Biochemist: The target is an N-acetyltransferase domain-containing protein from an unclassified Acidocella: MTKPSPANIAIIECRADTPDFDECFAIRLEVFVQEQKVPLAEERDTLDGAARHFLARLDNQPVATARLLTLPDGYARIGRVAVLAAYRGSGIGAKLMRHIETITPAHTIILDAQLQAMKFYASLGYQEAGEIFLEAGIAHREMRKNRLFST

The starting design is a 71-residue minibinder: QPEEEVELDAFNFVLRHPERAGNLEDDPEFRAYVRRYLRRYGLADAGDDSDGAVRRLARRLRARVRALVAQ

Predicted complex (target, then binder):
């Protein structure tokens, strides 16, 4: 099956109290809870209400999501990055990340990468920071992208 | 600077589990995390003083999380 082109992806922003967030959360349920076996109670947290959420659609189908949390002192945190299994490896995740990076003015973006995704984030300019830790039994490492002197 | 790095690292720990912010001072995982980072940056010279530093940081981070959630 031919993978879709990332040029056909529409990305929207939404808040947790909107119908579009239901689609974001449905993707998180499929990827984190169903596929990765993260407990449901751990997947939804109180930061969803404070975050900006992004939904990627391919031909009107929700296929990927991420959330952006603006932190004090010019930091931002991207988390809950999920691409439906059928759509992985087609550049959708990269387009979603680059879109969010254009939106936030943060000088440093922080994320927790599952170890199998570290090469993906490294290709986007994220660098390892800190130690490996377990979250819901899955190994992660913090990664950061510092943008202070990009020009 | 090392103190700013410890605070950022501790804040990131709390943001992974924001529900823990209400009991952060007594959270053994948070305490171990902070002590490890204090040692990593060369700031852990006294055991009893590090307990006080952990408690002060916990109170500050609790306030930051509450402010973030309340926005």
């Amino acid at each position: 099956m031919t993978k879709p082109s990332p040029a056909n992806i529409a990305i929207i922003e939404c808040r947790a109290d909107t119908p579009d967030f239901d689609e974001c959360f449905a993707i998180r349920l499929e990827v984190f809870v169903q596929e990765q076996k993260v407990p449901l109670a751990e997947e939804r947290d109180t930061l969803d209400g404070a975050a900006r959420h992004f939904l990627a659609r391919l031909d009107n189908q929700p296929v990927a999501t991420a959330r952006l949390l603006t932190l004090p002192d010019g930091y931002a945190r991207i988390g809950r990055v999920a691409v439906l299994a059928a759509y992985r490896g087609s550049g959708i995740g990269a387009k979603l990340m680059r879109h969010i990076e254009t939106i936030t003015p943060a000088h440093t973006i922080i994320l927790d990468a599952q170890l199998q995704a570290m090469k993906f984030y490294a290709s986007l300019g994220y660098q390892e920071a800190g130690e490996i830790f377990l979250e819901a039994g899955i190994a992660h490492r913090e990664m950061r992208k510092n943008r202070l002197f990009s020009t | 600077q090392p103190e700013e790095e410890v605070e950022l690292d501790a804040f990131n720990f709390v943001l992974r589990h924001p529900e823990r912010a209400g009991n952060l001072e007594d959270d053994p995982e948070f305490r171990a995390y902070v002590r490890r980072y204090l040692r990593r940056y060369g700031l852990a010279d006294a055991g009893d003083d590090s307990d006080g530093a952990v408690r002060r940081l916990a109170r500050r981070l609790r306030a930051r999380v509450r402010a973030l959630v309340a926005q």

Where do they meet?

Structural biologist: Mainly along binder helix 1, which lies against the target's nonpolar Leu47, Leu71, Pro72, Tyr75 and Ile110 and its charged Arg77, Asp112, Glu142 and Arg144. Helix 2 reaches target Glu131, and helix 3 meets target Leu69, Pro72 and Asp73. All structures and binding effects here are model predictions, and experiments might disagree. Each variant is compared with the best design so far, the reference.

Biochemist: Suppose Phe11→Ile, Pro18→Lys, Arg40→Ser and Leu68→Tyr enter the binder. What happens?

Structural biologist: Binding would probably weaken sharply. The reference rests Phe11 on target Leu71 and Pro72, Pro18 on target Asp45 and Leu47, and Leu68 on target Leu69. Reshaping these together may spoil the fit, but the variant has no reliable placement to inspect.

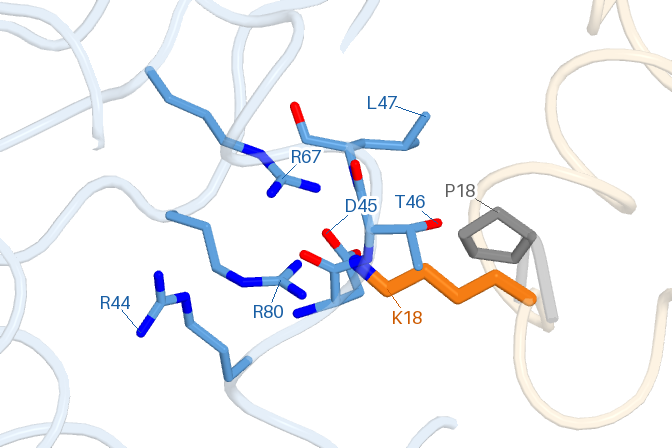
Pro18→Lys overlaid on the reference pose near target Asp45 and Leu47, with the old side chain gray, the new orange and target residues blue. Throughout, dashed lines are the polar contacts of just the one model drawn; some don't hold up in repeat predictions, and the text doesn't count them.

Biochemist: Do Leu8→Gln, Phe11→Met, Leu15→Ala and Arg40→Glu improve binding?

Structural biologist: No, predicted binding is far worse, and the docking uncertain. Leu8 covers target Tyr75 and Ile110, and Leu15 covers target Leu47 and Leu71, so nonpolar contact is probably lost. Glu40 could also repel target Glu131.

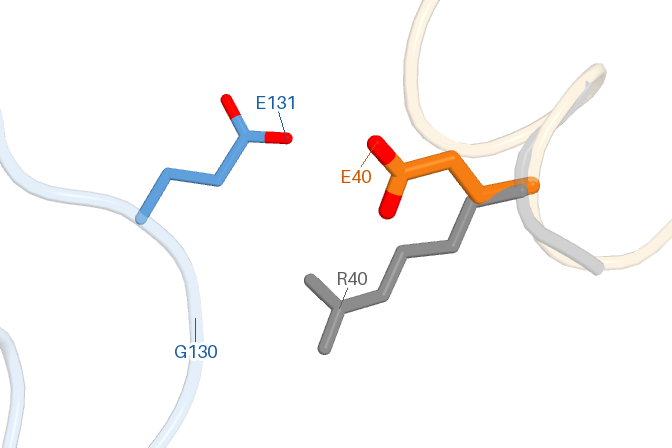
Arg40→Glu overlaid on the reference pose near target Gly130 and Glu131.

Biochemist: Can Leu8→Ile with Leu68→Glu be regarded as beneficial?

Structural biologist: No, it is predicted to be highly detrimental, leaving no dependable pose. Isoleucine stays nonpolar, whereas glutamate brings charge where leucine meets target Leu69. That makes Glu68 the likelier cause.

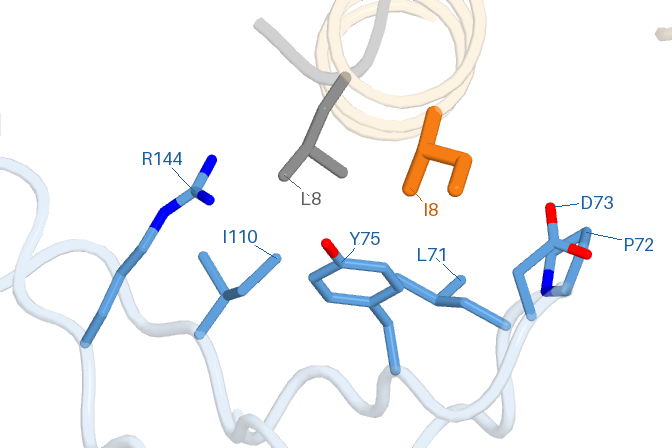
Leu8→Ile beside target Tyr75, Ile110 and Arg144.

Biochemist: What would Asp9→Lys, Gly22→Pro and Arg64→Trp do?

Structural biologist: Binding would likely improve. Asp9 pairs with target Arg144 but sits near the like-charged Glu142. Lys9 reverses that arrangement and adds a hydrogen bond to the target's Ala129 backbone. Trp64 gives up arginine's salt bridge to target Asp73 and lies against Leu71 and Pro72. Position 22 makes no lasting contact either way. The credit can't be divided, and this variant becomes the reference.

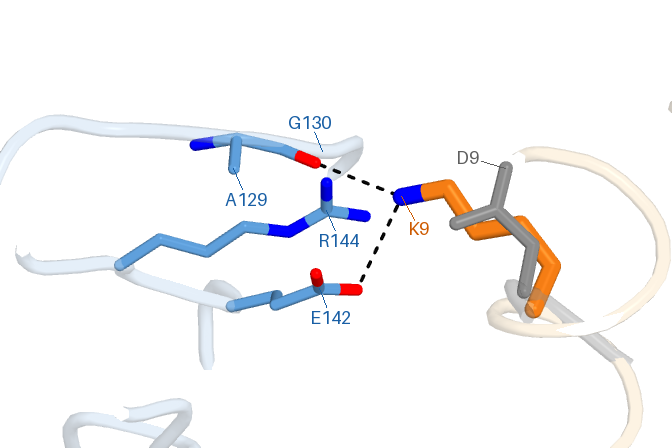
Asp9→Lys beside target Ala129, Glu142 and Arg144.

Biochemist: Do Glu4→Lys, Lys9→Arg, Asn12→Ser and Trp64→Phe strengthen binding?

Structural biologist: Yes, in the predictions. Glu4 hydrogen-bonds to target Tyr75; Lys4 leans on that ring and forms a salt bridge with target Asp73, a plausible source of the gain. Arg9 and Phe64 keep their predecessors' partners, and Ser12 preserves the hydrogen bonds to target Arg77 and Glu142. All four carry forward.

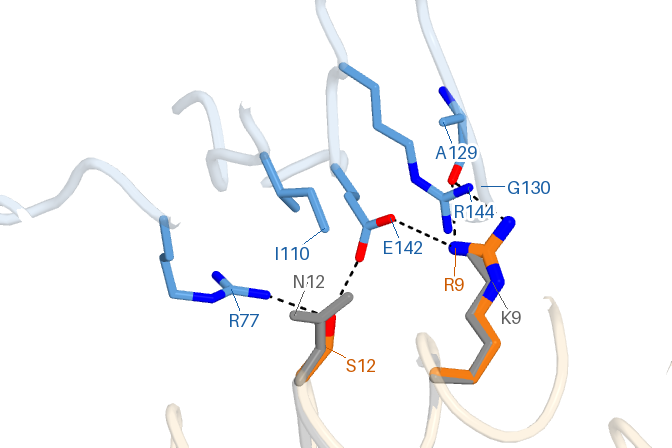
Lys9→Arg and Asn12→Ser beside target Arg77, Ala129 and Glu142.

Biochemist: Are Glu5→Asp and Arg16→Gln beneficial?

Structural biologist: No, the expected loss is large, with no trustworthy complex. Glutamine lacks the charge Arg16 uses to pair with target Asp112 and Glu142, and aspartate may be too short to keep Glu5's bridge to target Arg144.

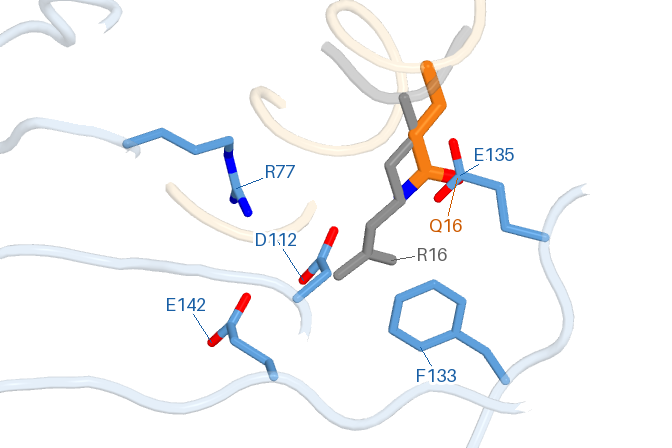
Arg16→Gln beside target Asp112, Phe133 and Glu142.

Biochemist: Suppose the binder takes Leu8→Tyr, Phe11→Glu and Phe64→Val.

Structural biologist: Binding would probably fall steeply, and the placement is unresolved. Both phenylalanines touch target Pro72, which a carboxylate and a small valine may cover poorly. Tyr8 could also crowd target Tyr75.

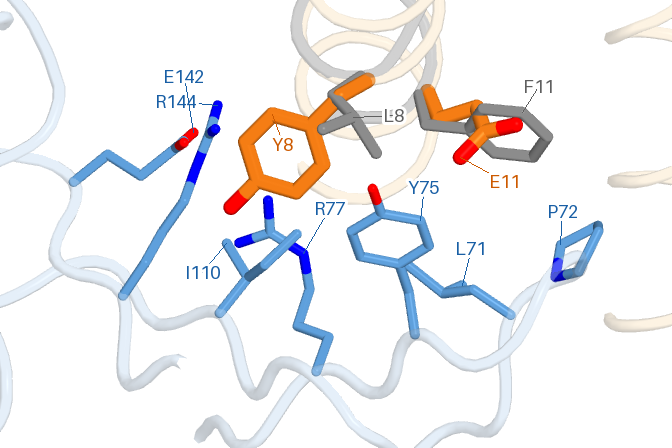
Leu8→Tyr and Phe11→Glu overlaid on the reference pose near target Pro72 and Tyr75.

Biochemist: Do Glu5→Thr, Leu15→Ile, Arg60→Asn and Leu68→Gly help?

Structural biologist: No, computed binding is much worse, without a clear pose. Neutral residues can't maintain the salt bridges from Glu5 to target Arg144 and Arg60 to target Asp73. Glycine removes the side chain touching target Ala50, and isoleucine may fit differently between target Leu47 and Leu71.

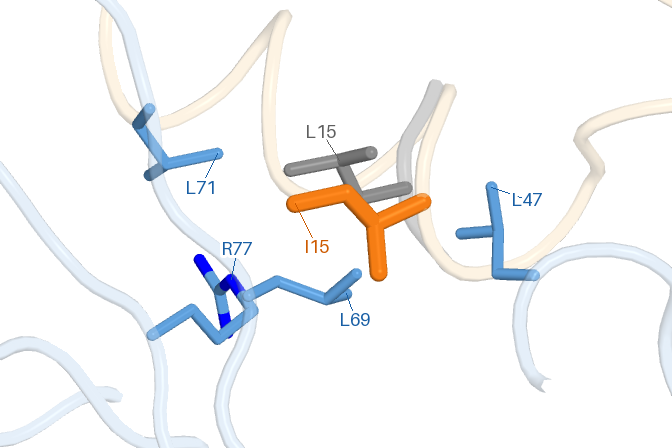
Leu15→Ile among target Leu47, Leu69, Leu71 and Arg77.

Biochemist: Would Leu8→Lys, Arg9→Glu, Phe11→Tyr and Tyr37→Met count as beneficial?

Structural biologist: No, they are predicted to be very detrimental. Lys8 hydrogen-bonds to target Tyr75 but brings positive charge near Arg144. Glu9 loses arginine's links to target Ala129 and Glu142, Tyr11 leaves target Pro72, and Lys4 disengages from target Asp73 and Tyr75. Position 37 only grazes the target either way.

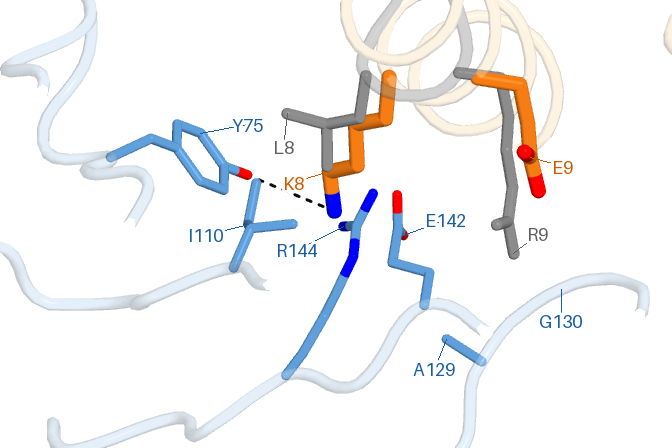
Leu8→Lys and Arg9→Glu beside target Tyr75, Glu142 and Arg144.

Biochemist: What would happen with Gln1→Ser and Leu8→Ile?

Structural biologist: Probably little change in binding, so the reference stays. Position 1 remains free, and Ile8 touches target Tyr75 as leucine does. Binder Arg36 and Arg40 let go of target Glu131, suggesting those contacts matter little.

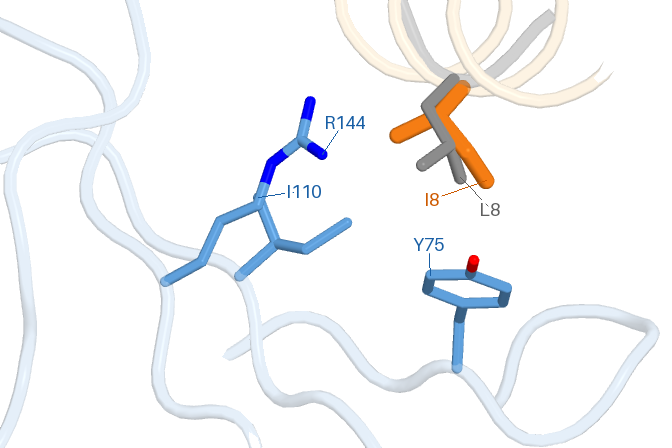
Leu8→Ile beside target Tyr75, Ile110 and Arg144.

Biochemist: Do Leu8→Asp, Pro18→Ile and Val69→Leu improve binding?

Structural biologist: No, it is predicted to be far weaker, and no convincing pose emerges. Aspartate is a poor replacement for leucine against target Tyr75, and losing proline may reshape the loop over target Asp45 and Leu47. The effect of enlarging Val69, beside target Thr46, is unclear.

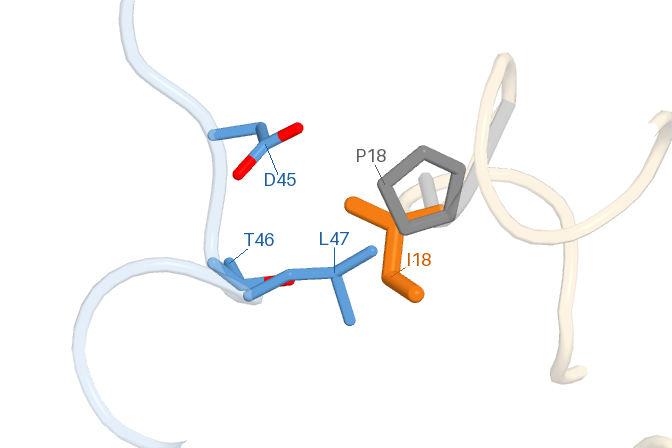
Pro18→Ile overlaid on the reference pose near target Asp45, Thr46 and Leu47.

Biochemist: Can Phe11→Met with Phe64→Leu be considered beneficial?

Structural biologist: Yes, the predictions favor it. Met11 shifts from target Pro72 to Leu71, while Leu64 keeps Pro72 and releases Leu71. Binder Leu15 and Leu68 now reach target Leu69, and Leu8 meets target Arg144. Replacing two rigid rings perhaps lets the helices settle better. This is the new reference.

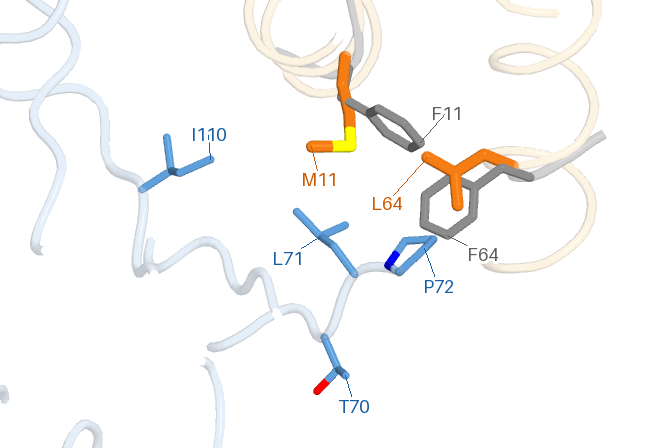
Phe11→Met and Phe64→Leu beside target Leu71 and Pro72.

Biochemist: Suppose Leu8→Ile and Val69→Leu are introduced.

Structural biologist: Binding would probably stay about the same. Ile8 retains target Tyr75 and Arg144. Binder Leu69 rests on target Thr46 and Leu47, which valine only brushes, but that brings no evident gain. The reference stands.

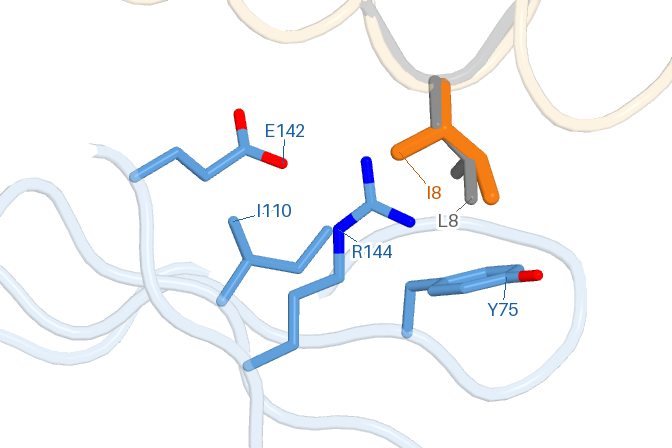
Leu8→Ile beside target Tyr75 and Arg144.

Biochemist: Do Ser12→Glu, Arg16→Leu, Pro18→Tyr and Val69→Tyr improve binding?

Structural biologist: No, modelled binding drops greatly and the docking is unreliable. Leu16 can't form salt bridges with target Asp112 and Glu142, and Glu12 would put negative charge beside that same Glu142. The tyrosines may also crowd target Leu47.

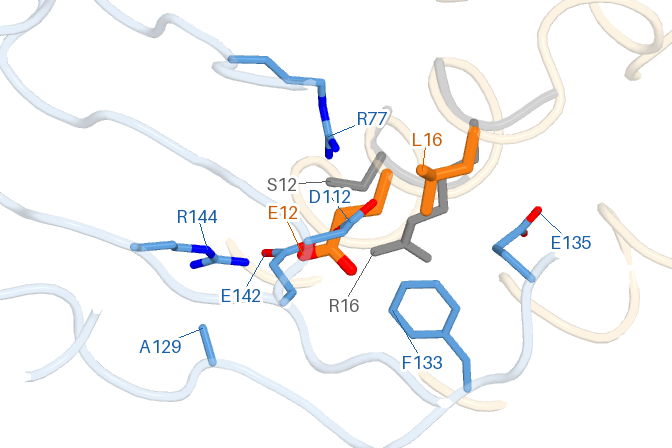
Ser12→Glu and Arg16→Leu overlaid on the reference pose near target Arg77, Asp112 and Glu142.

Biochemist: Are Lys4→Glu, Arg9→Met and Gln71→Met beneficial?

Structural biologist: No, they are expected to be strongly detrimental, with no settled pose. Glu4 would turn attraction to target Asp73 into repulsion, and Met9 can't donate arginine's hydrogen bond to target Ala129. Gln71 hardly reaches the target, so it probably matters less.

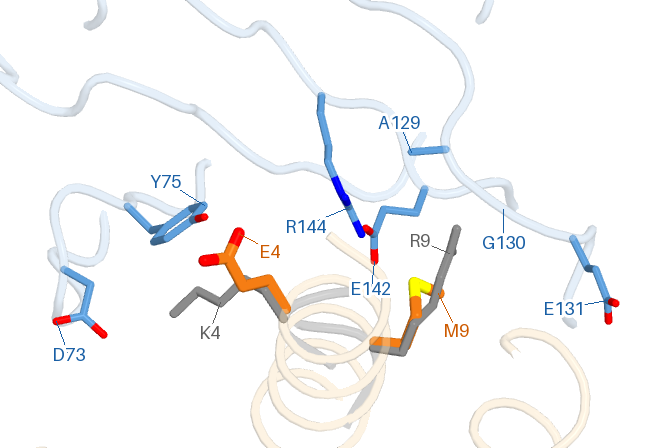
Lys4→Glu and Arg9→Met overlaid on the reference pose near target Asp73, Tyr75 and Ala129.

Biochemist: What would Lys4→Arg, Leu15→Ala and Val69→Leu do?

Structural biologist: Binding would probably weaken. Arg4 keeps lysine's partners, and binder Leu69, tolerated earlier, touches target Thr46. Ala15 retains target Arg77 but loses Leu47, Leu69 and Leu71, so that missing nonpolar contact is the likeliest explanation.

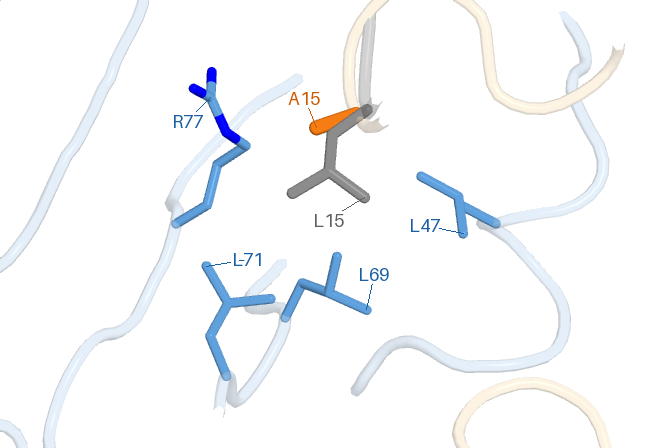
Leu15→Ala among target Leu47, Leu69, Leu71 and Arg77.

Biochemist: Do Met11→Arg and Val65→Leu improve binding?

Structural biologist: No, the prediction is roughly neutral. Arg11 exchanges contact with target Leu71 for a salt bridge to Asp73 and a hydrogen bond to the Pro72 backbone. Leu65 newly reaches target Leu47, while Leu8 loses target Arg144. Gains and losses may cancel, and the reference stays.

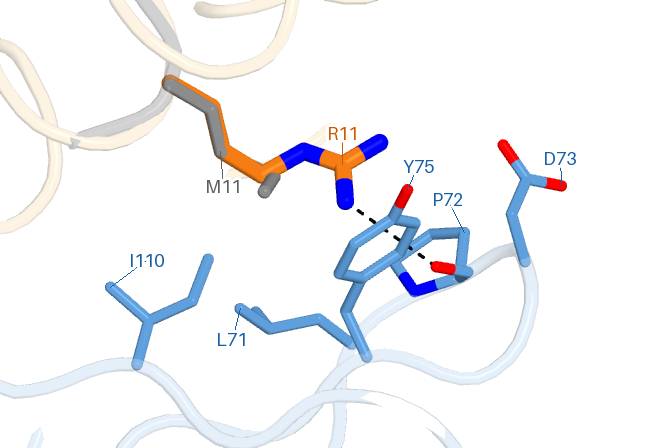
Met11→Arg beside target Leu71, Pro72 and Asp73.

Biochemist: Which design comes out best?

Structural biologist: The one carrying Glu4→Lys, Asp9→Arg, Phe11→Met, Asn12→Ser, Gly22→Pro and Arg64→Leu. It has a confidently modelled interface and is predicted to bind far better than the start.

Its sequence is: QPEKEVELRAMSFVLRHPERAPNLEDDPEFRAYVRRYLRRYGLADAGDDSDGAVRRLARRLRALVRALVAQ

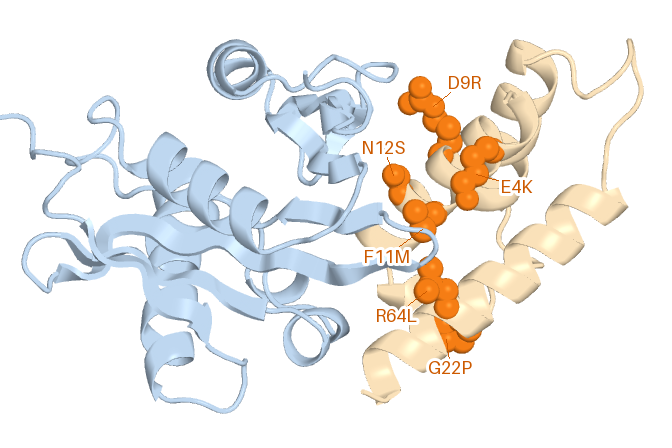
The final complex, with the target pale blue, the binder pale orange and side chains that differ from the start as orange spheres.

Biochemist: What does this target want from a binder?

Structural biologist: The predictions favor a nonpolar core bordered by matched charges. That means leucine at binder position 15 against target Leu47, Leu69 and Leu71, leucine or isoleucine at 8 against target Tyr75, and Pro18 and Leu68 near target Leu47. Around target Leu71 and Pro72, Met11 with Leu64 is preferred to two phenylalanines, though Arg11 appears tolerated.

They also favor positive side chains at binder position 4 for target Asp73, at 9 for the Ala129 backbone, and at 16 for Asp112 and Glu142. Glu5 suits target Arg144, and a neutral hydrogen-bonding residue at 12 suits target Arg77 and Glu142.

They argue against acids at binder positions 4, 8, 9, 11, 12 and 68, shrinking Leu15, or removing the charge at 5 or 16. Because the substitutions come in groups, each individual preference remains an inference.